Interviewer: The target is a DUF306 domain-containing protein from Marinobacterium.

Target sequence: MYRTLSLAAMIALSAGCASQGGHTTMGTTKDPDAVKGVTWQWLSKTTDKERLEVTEPERYTFALQPDGRVYARFDCNQGNGAYEISSGKLEFGPIAMTRKACLPGSLDSTYAQALVKVESFRVEDGELILGLDDDGSMHFRAAP

Starting minibinder: QDFRGELSPEDVAEFLELMAEHGLLEAFFRYRSVGYLYDPFETYRILKGFFSRDEIIRIYIILLTGEENPSEEDRELLRRFVRFMREVRRALR

A model of the two together, with the target as the first chain:
Amino acid sequence: MYRTLSLAAMIALSAGCASQGGHTTMGTTKDPDAVKGVTWQWLSKTTDKERLEVTEPERYTFALQPDGRVYARFDCNQGNGAYEISSGKLEFGPIAMTRKACLPGSLDSTYAQALVKVESFRVEDGELILGLDDDGSMHFRAAP
Amino acid sequence: QDFRGELSPEDVAEFLELMAEHGLLEAFFRYRSVGYLYDPFETYRILKGFFSRDEIIRIYIILLTGEENPSEEDRELLRRFVRFMREVRRALR
């Protein structure tokens, strides 16, 4: 008699606590906690003149560390920098990046140049959307 | 708050000497080709007008070593650095 009720209650409470993963199915959030601790993979960049689709999102990532550092992957390169985040606002400082010669067609420089333009964020339906200071945007998915 | 100016040979030498004095020269050259969004020598030229020598070195230690756990003072310094470099970017645009 006791095993079914106790398991259901514990599972329900645990499921509620597990919702911190940034997969919001029914809305928009500007809470910094929805962004921190997740590895984000770059999907696209849109400006008024162009749309860039990323064919290998796993090669262009960032993750916000709790200590105020950002770690990022730039194709064959990696880098780190400082960030500041508050409700709906995200800013990066300069990023120190390794400089291996990636294969032709790499977006390593494009991604690095876009990240420093970031000024805002929102998480919408599990997708991270970054606003740029040139009115462009970048879309990210959470790493699997 | 005019951040424009010319990079002098003295600025370059000063920065490299500062890196050498604190054992950061090898790390700087290993990551010298990093995709800094600002030129590191230009960054130093600008920073030294607004940050102390100790503050500048602390920023570079935190960023170039990557593995040190920053103190609360270090985190405040990093936030001030991010805000400042954002202002520089806006002014130089």

Designer: Every structure and every change in binding described here is a prediction, not a measurement.

Interviewer: What does the binder edit L63F do?

Designer: L63, in helix 4, rests against target G81. The mutant is predicted to bind much more weakly, and it has no reliable pose. Glycine lets a partner come close to the backbone, so there may be too little room for a rigid ring.

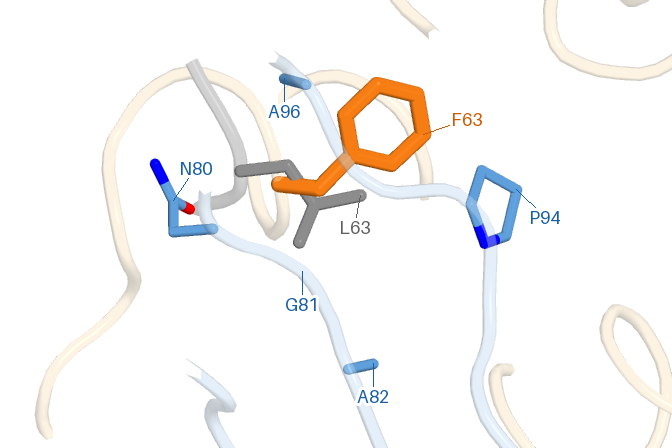
Binder edit L63F, with the old side chain gray, the new one orange, and target N80, G81, A82, P94 and A96 blue. Here and below, any dashes link polar atoms that lie close in one sampled model; the description keeps to bonds found in a majority of the models.

Interviewer: And L64N, next door?

Designer: L64 only grazes target A96, yet the edit is predicted to weaken binding greatly, leaving the placement uncertain. That faint contact doesn't explain the loss; perhaps leucine supports the binder's own fold.

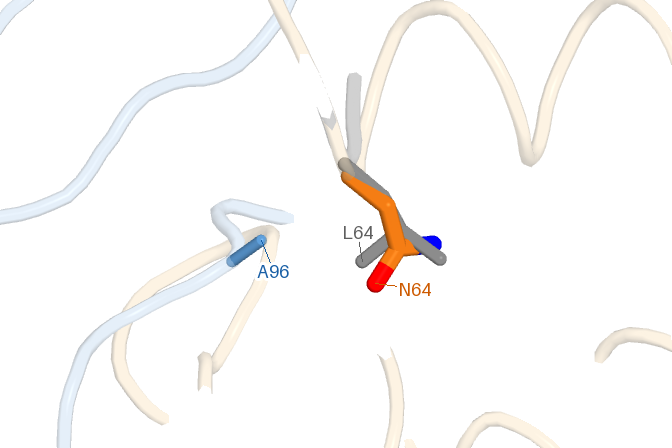
Binder edit L64N beside target A96.

Interviewer: How does V34H fare?

Designer: V34 sits in a loop, against target M97. Much weaker binding is predicted, with no trustworthy pose. Histidine is probably too large or too polar for this spot.

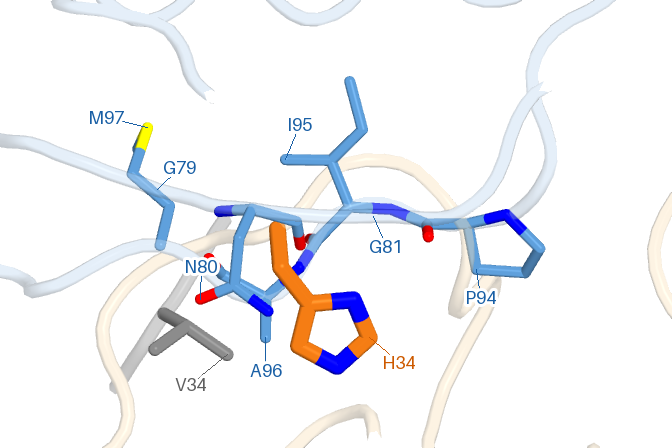
Binder edit V34H with target P94, I95, A96 and M97.

Interviewer: What about V82A?

Designer: V82, in helix 5, nestles among target A82, Y83, E91 and G93. This mutant is predicted to bind far more weakly and cannot be placed reliably. Losing two methyl groups likely leaves that patch underfilled.

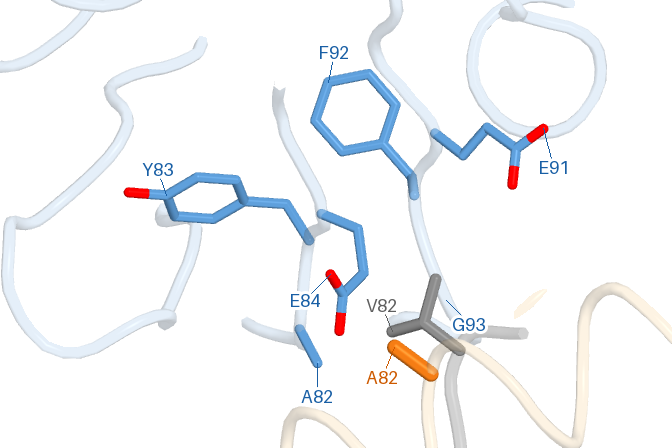
Binder edit V82A with target A82, Y83, E91 and G93.

Interviewer: And the pair V82P/R89K?

Designer: Besides that valine, it replaces R89, which leans on target K117 and forms a salt bridge with target D133. The pair is predicted to weaken binding, and its pose is unresolved. Proline may distort the helix and lysine may pair less well, but their effects can't be separated.

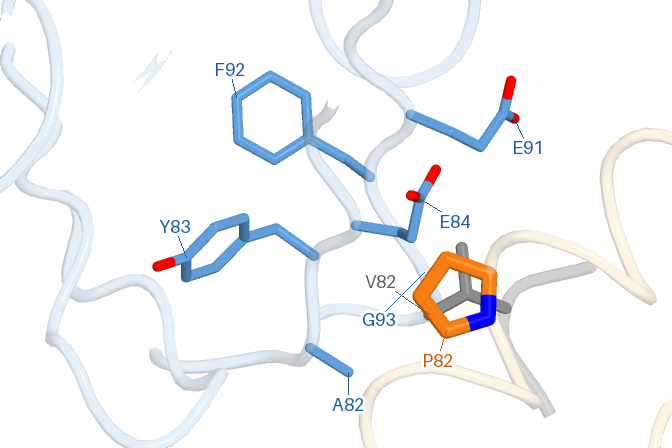
Binder edit V82P with target A82, Y83, E84 and G93.

Interviewer: What happens with L78I?

Designer: L78, also in helix 5, touches target A82. Binding is predicted to be weaker, with no dependable contacts to inspect. The two side chains are equal in size, so shape or isoleucine's lower preference for helices may matter.

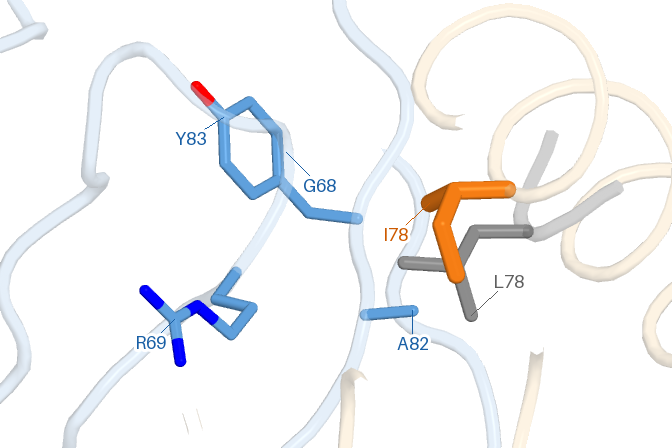
Binder edit L78I with target G68, R69, A82 and Y83.

Interviewer: How about V82T?

Designer: Threonine swaps a methyl for a hydroxyl where valine meets target A82 and Y83. The mutant is predicted to bind more weakly, though the loss is smaller than with alanine. Its placement is uncertain, but keeping valine's shape may partly offset the cost of burying a polar group.

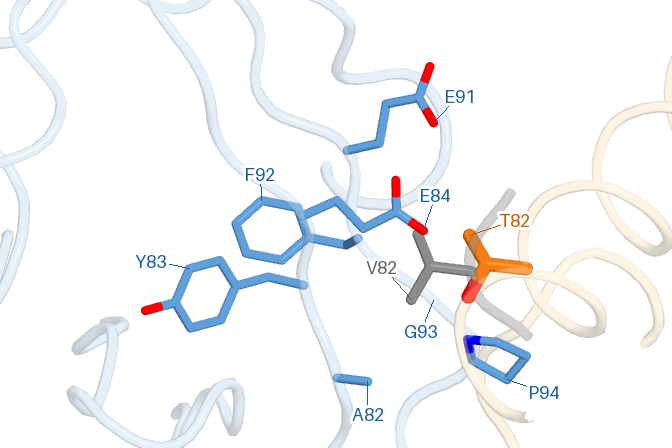
Binder edit V82T with target A82, Y83, G93 and P94.

Interviewer: What does R86P do?

Designer: R86, in helix 5, lies against target E91 and hydrogen-bonds to the backbone of target V116 and V118. The edit is predicted to weaken binding, and no clear pose emerges. Proline cannot donate those bonds and probably disturbs the helix too.

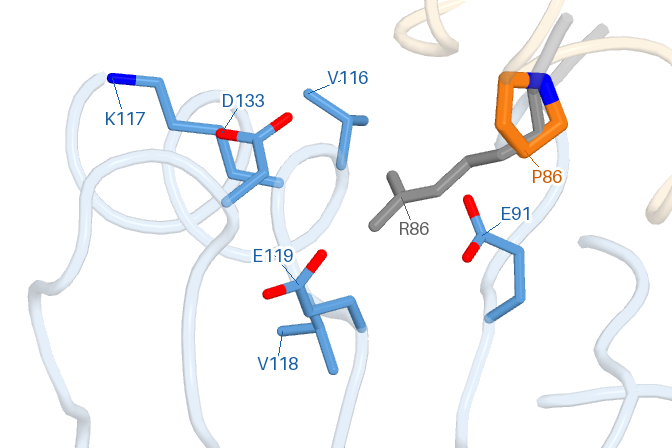
Binder edit R86P with target E91, V116, K117 and V118.

Interviewer: And V82Y?

Designer: This puts a large ring where valine fits between target A82 and G93. Predicted binding is far weaker, without a settled pose. The site seems to tolerate extra bulk as poorly as lost bulk.

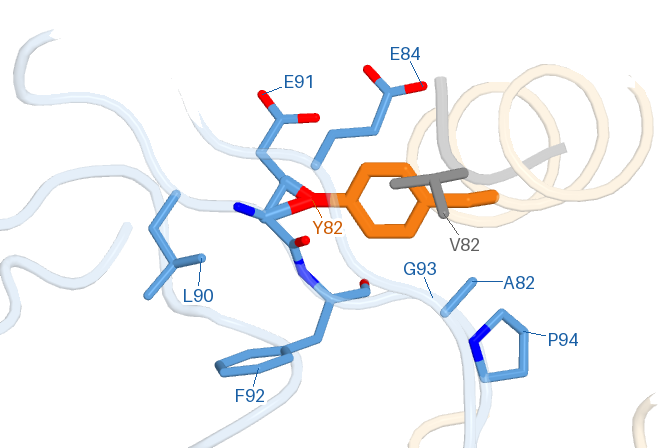
Binder edit V82Y with target A82, E84, E91 and G93.

Interviewer: What about L37V/V82L?

Designer: L37, in a loop, makes no consistent target contact, while V82 occupies the patch around target A82. Together the edits are predicted to weaken binding sharply, and the arrangement is unclear. Leucine may fit poorly, although L37V could also unsettle the loop. The parent is still the starting design.

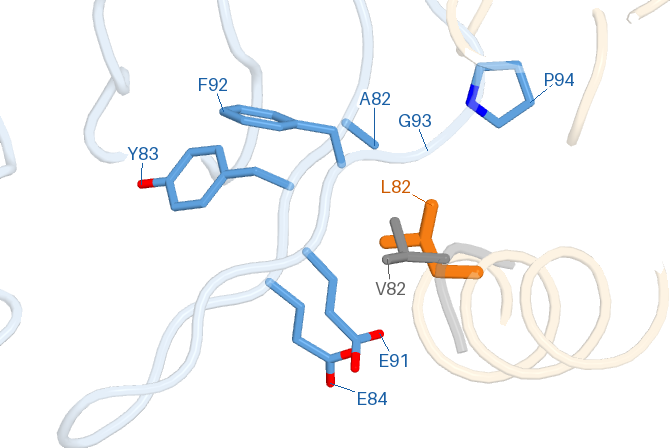
Binder edit V82L with target A82, Y83, E91 and G93.

Interviewer: How does V34A fare?

Designer: It trims the loop valine that touches target M97. The mutant is predicted to bind much more tightly and becomes the parent. A34 contacts target I95 and M97, and its backbone hydrogen-bonds to that of I95. Elsewhere, binder F29 gains a backbone hydrogen bond to target R99, binder V82 reaches target E84, and binder R86 bonds to the backbone of target F92. A smaller side chain probably lets the loop settle closer, which also fits the loss with histidine.

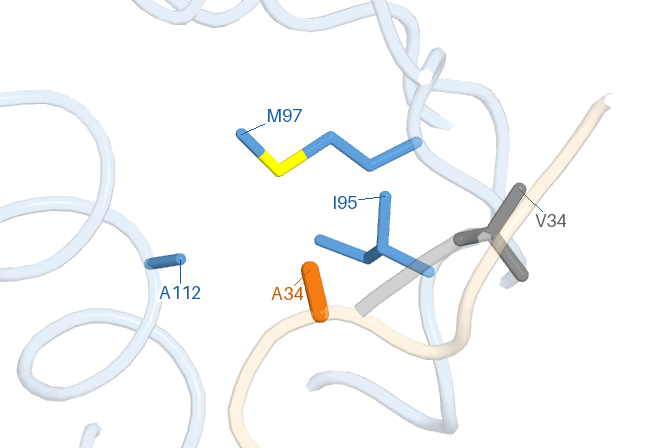
Binder edit V34A with target I95, M97 and A112.

Interviewer: What does L78M do on that parent?

Designer: It replaces the leucine resting on target A82, and binding is predicted to be much weaker. M78 keeps that contact, but binder P70 loses target R69, and binder R86 loses its bond to target F92. As with isoleucine, being hydrophobic seems insufficient; leucine's shape may help seat the helix.

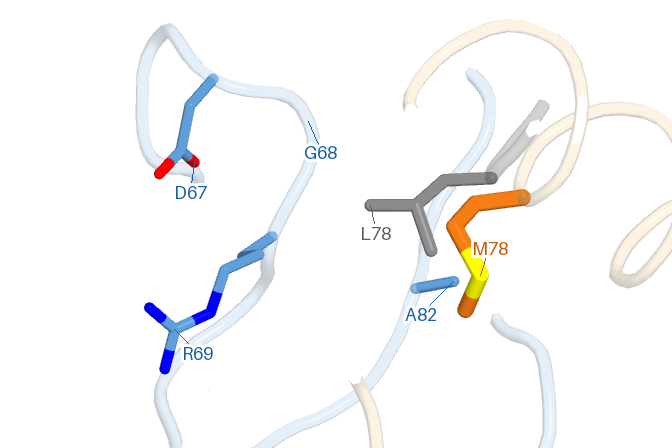
Binder edit L78M with target D67, G68, R69 and A82.

Interviewer: And S33Y?

Designer: S33, in the loop, brushes target P94 and I95. The edit is predicted to weaken binding greatly. Y33 meets target A96, and binder R32 gains a salt bridge with target D108. However, binder A34 no longer packs against target I95 and M97, and binder Y36 leaves target V116. The ring likely displaces the loop, costing more than the new contacts repay.

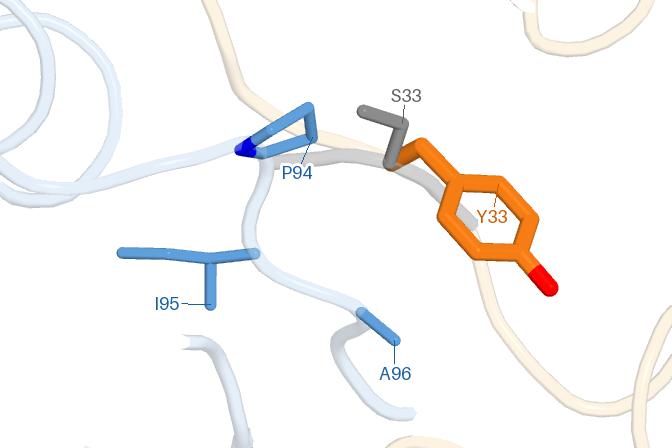
Binder edit S33Y with target P94, I95 and A96.

Interviewer: What happens with R30P/L78P?

Designer: R30, in helix 2, skims target M97, T98 and R99, and L78 sits on target A82. This mutant is predicted to bind far more weakly, with no credible pose. Both prolines fall in helices, so either could disrupt the fold.

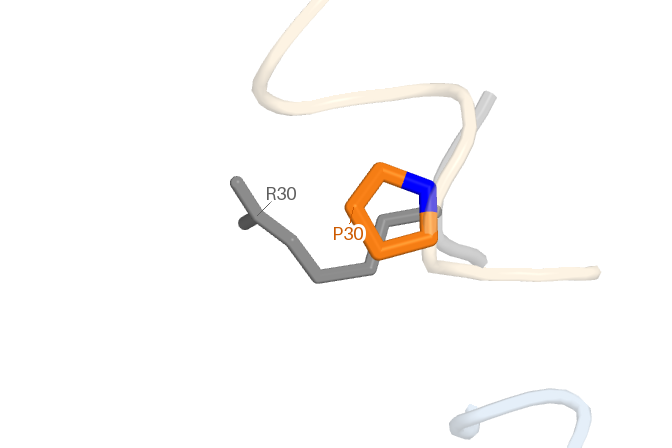
Binder edit R30P, with no target residue near enough to draw.

Interviewer: What about S33T/P70L?

Designer: S33 lightly touches target P94 and I95, while P70, in another loop, lies against target D67 and R69. The pair is predicted to strengthen binding, and both edits join V34A in the parent. T33 now packs against target P94, and L70 keeps proline's two partners. Threonine's extra methyl may add contact without crowding, and leucine may let its loop fit better, but neither can be credited alone.

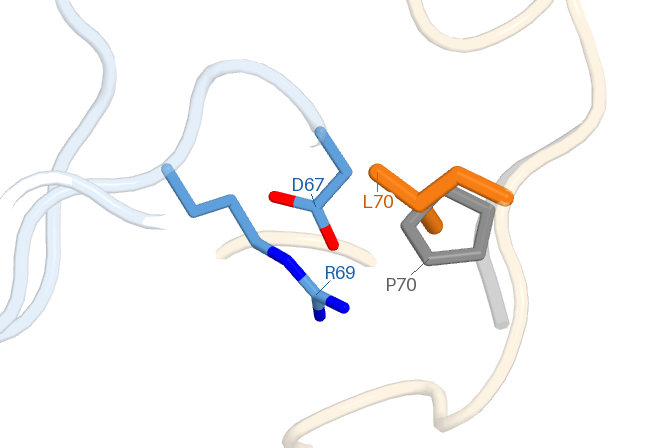
Binder edit P70L with target D67 and R69.

Interviewer: How does R83N fare?

Designer: R83, in helix 5, lies along target E84 and forms a salt bridge with it. Much weaker binding is predicted. N83 hardly reaches that glutamate, although binder R79 now touches it. Binder F29 loses its bond to target R99, and binder A34 its packing with target I95 and M97. The long, charged side chain may anchor the binder in a way that also seats the loop.

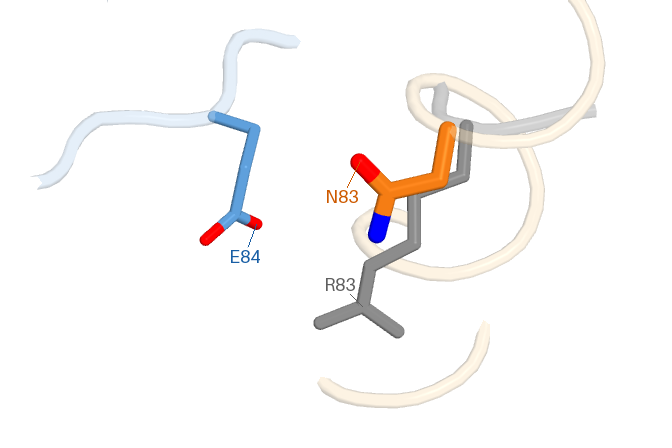
Binder edit R83N with target E84.

Interviewer: And R30N?

Designer: R30 makes only glancing contact with target M97, T98 and R99. The mutant is predicted to bind much more weakly. N30 grazes the same residues, but binder A34 loses its packing with target I95, and binder R86 its bond to target F92. The local contacts don't explain this; asparagine, like proline, may destabilize helix 2.

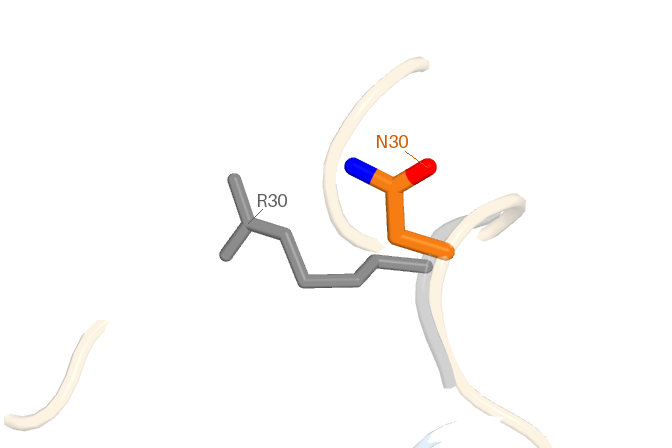
Binder edit R30N, with no target residue near enough to draw.

Interviewer: Which design comes out best overall?

Designer: The one carrying S33T/V34A/P70L. It is predicted to bind much more tightly than the start, with a confidently modelled interface.

Final sequence: QDFRGELSPEDVAEFLELMAEHGLLEAFFRYRTAGYLYDPFETYRILKGFFSRDEIIRIYIILLTGEENLSEEDRELLRRFVRFMREVRRALR

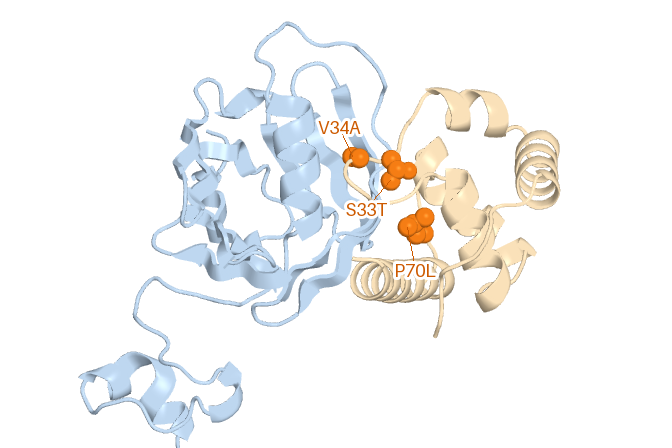
The whole final complex, with the target pale blue, the binder pale orange, and the S33T/V34A/P70L side chains as orange spheres.

Interviewer: So what does this target want from a binder?

Designer: The predictions favor a loop lying close along target P94 to R99, with small side chains. Alanine at binder position 34 is the clearest gain, and threonine at 33 is favored together with leucine at 70. Against target G81 to Y83, they favor closely fitted aliphatic residues: binder L63, L78 and V82.

They also favor long, positive side chains facing the target's acids, with binder R83 at target E84 and binder R86 at target E91 and the nearby backbone. Binder R89, R90 and R93 add modelled salt bridges, and binder F81 and M85 cover target P94, though no mutant isolates their contributions.

On the binder, the predictions argue against rings at 33, 34, 63 and 82, prolines within helices, and even conservative swaps at 78 and 82. They also favor keeping R30 and L64, which seem to matter despite scarcely touching the target.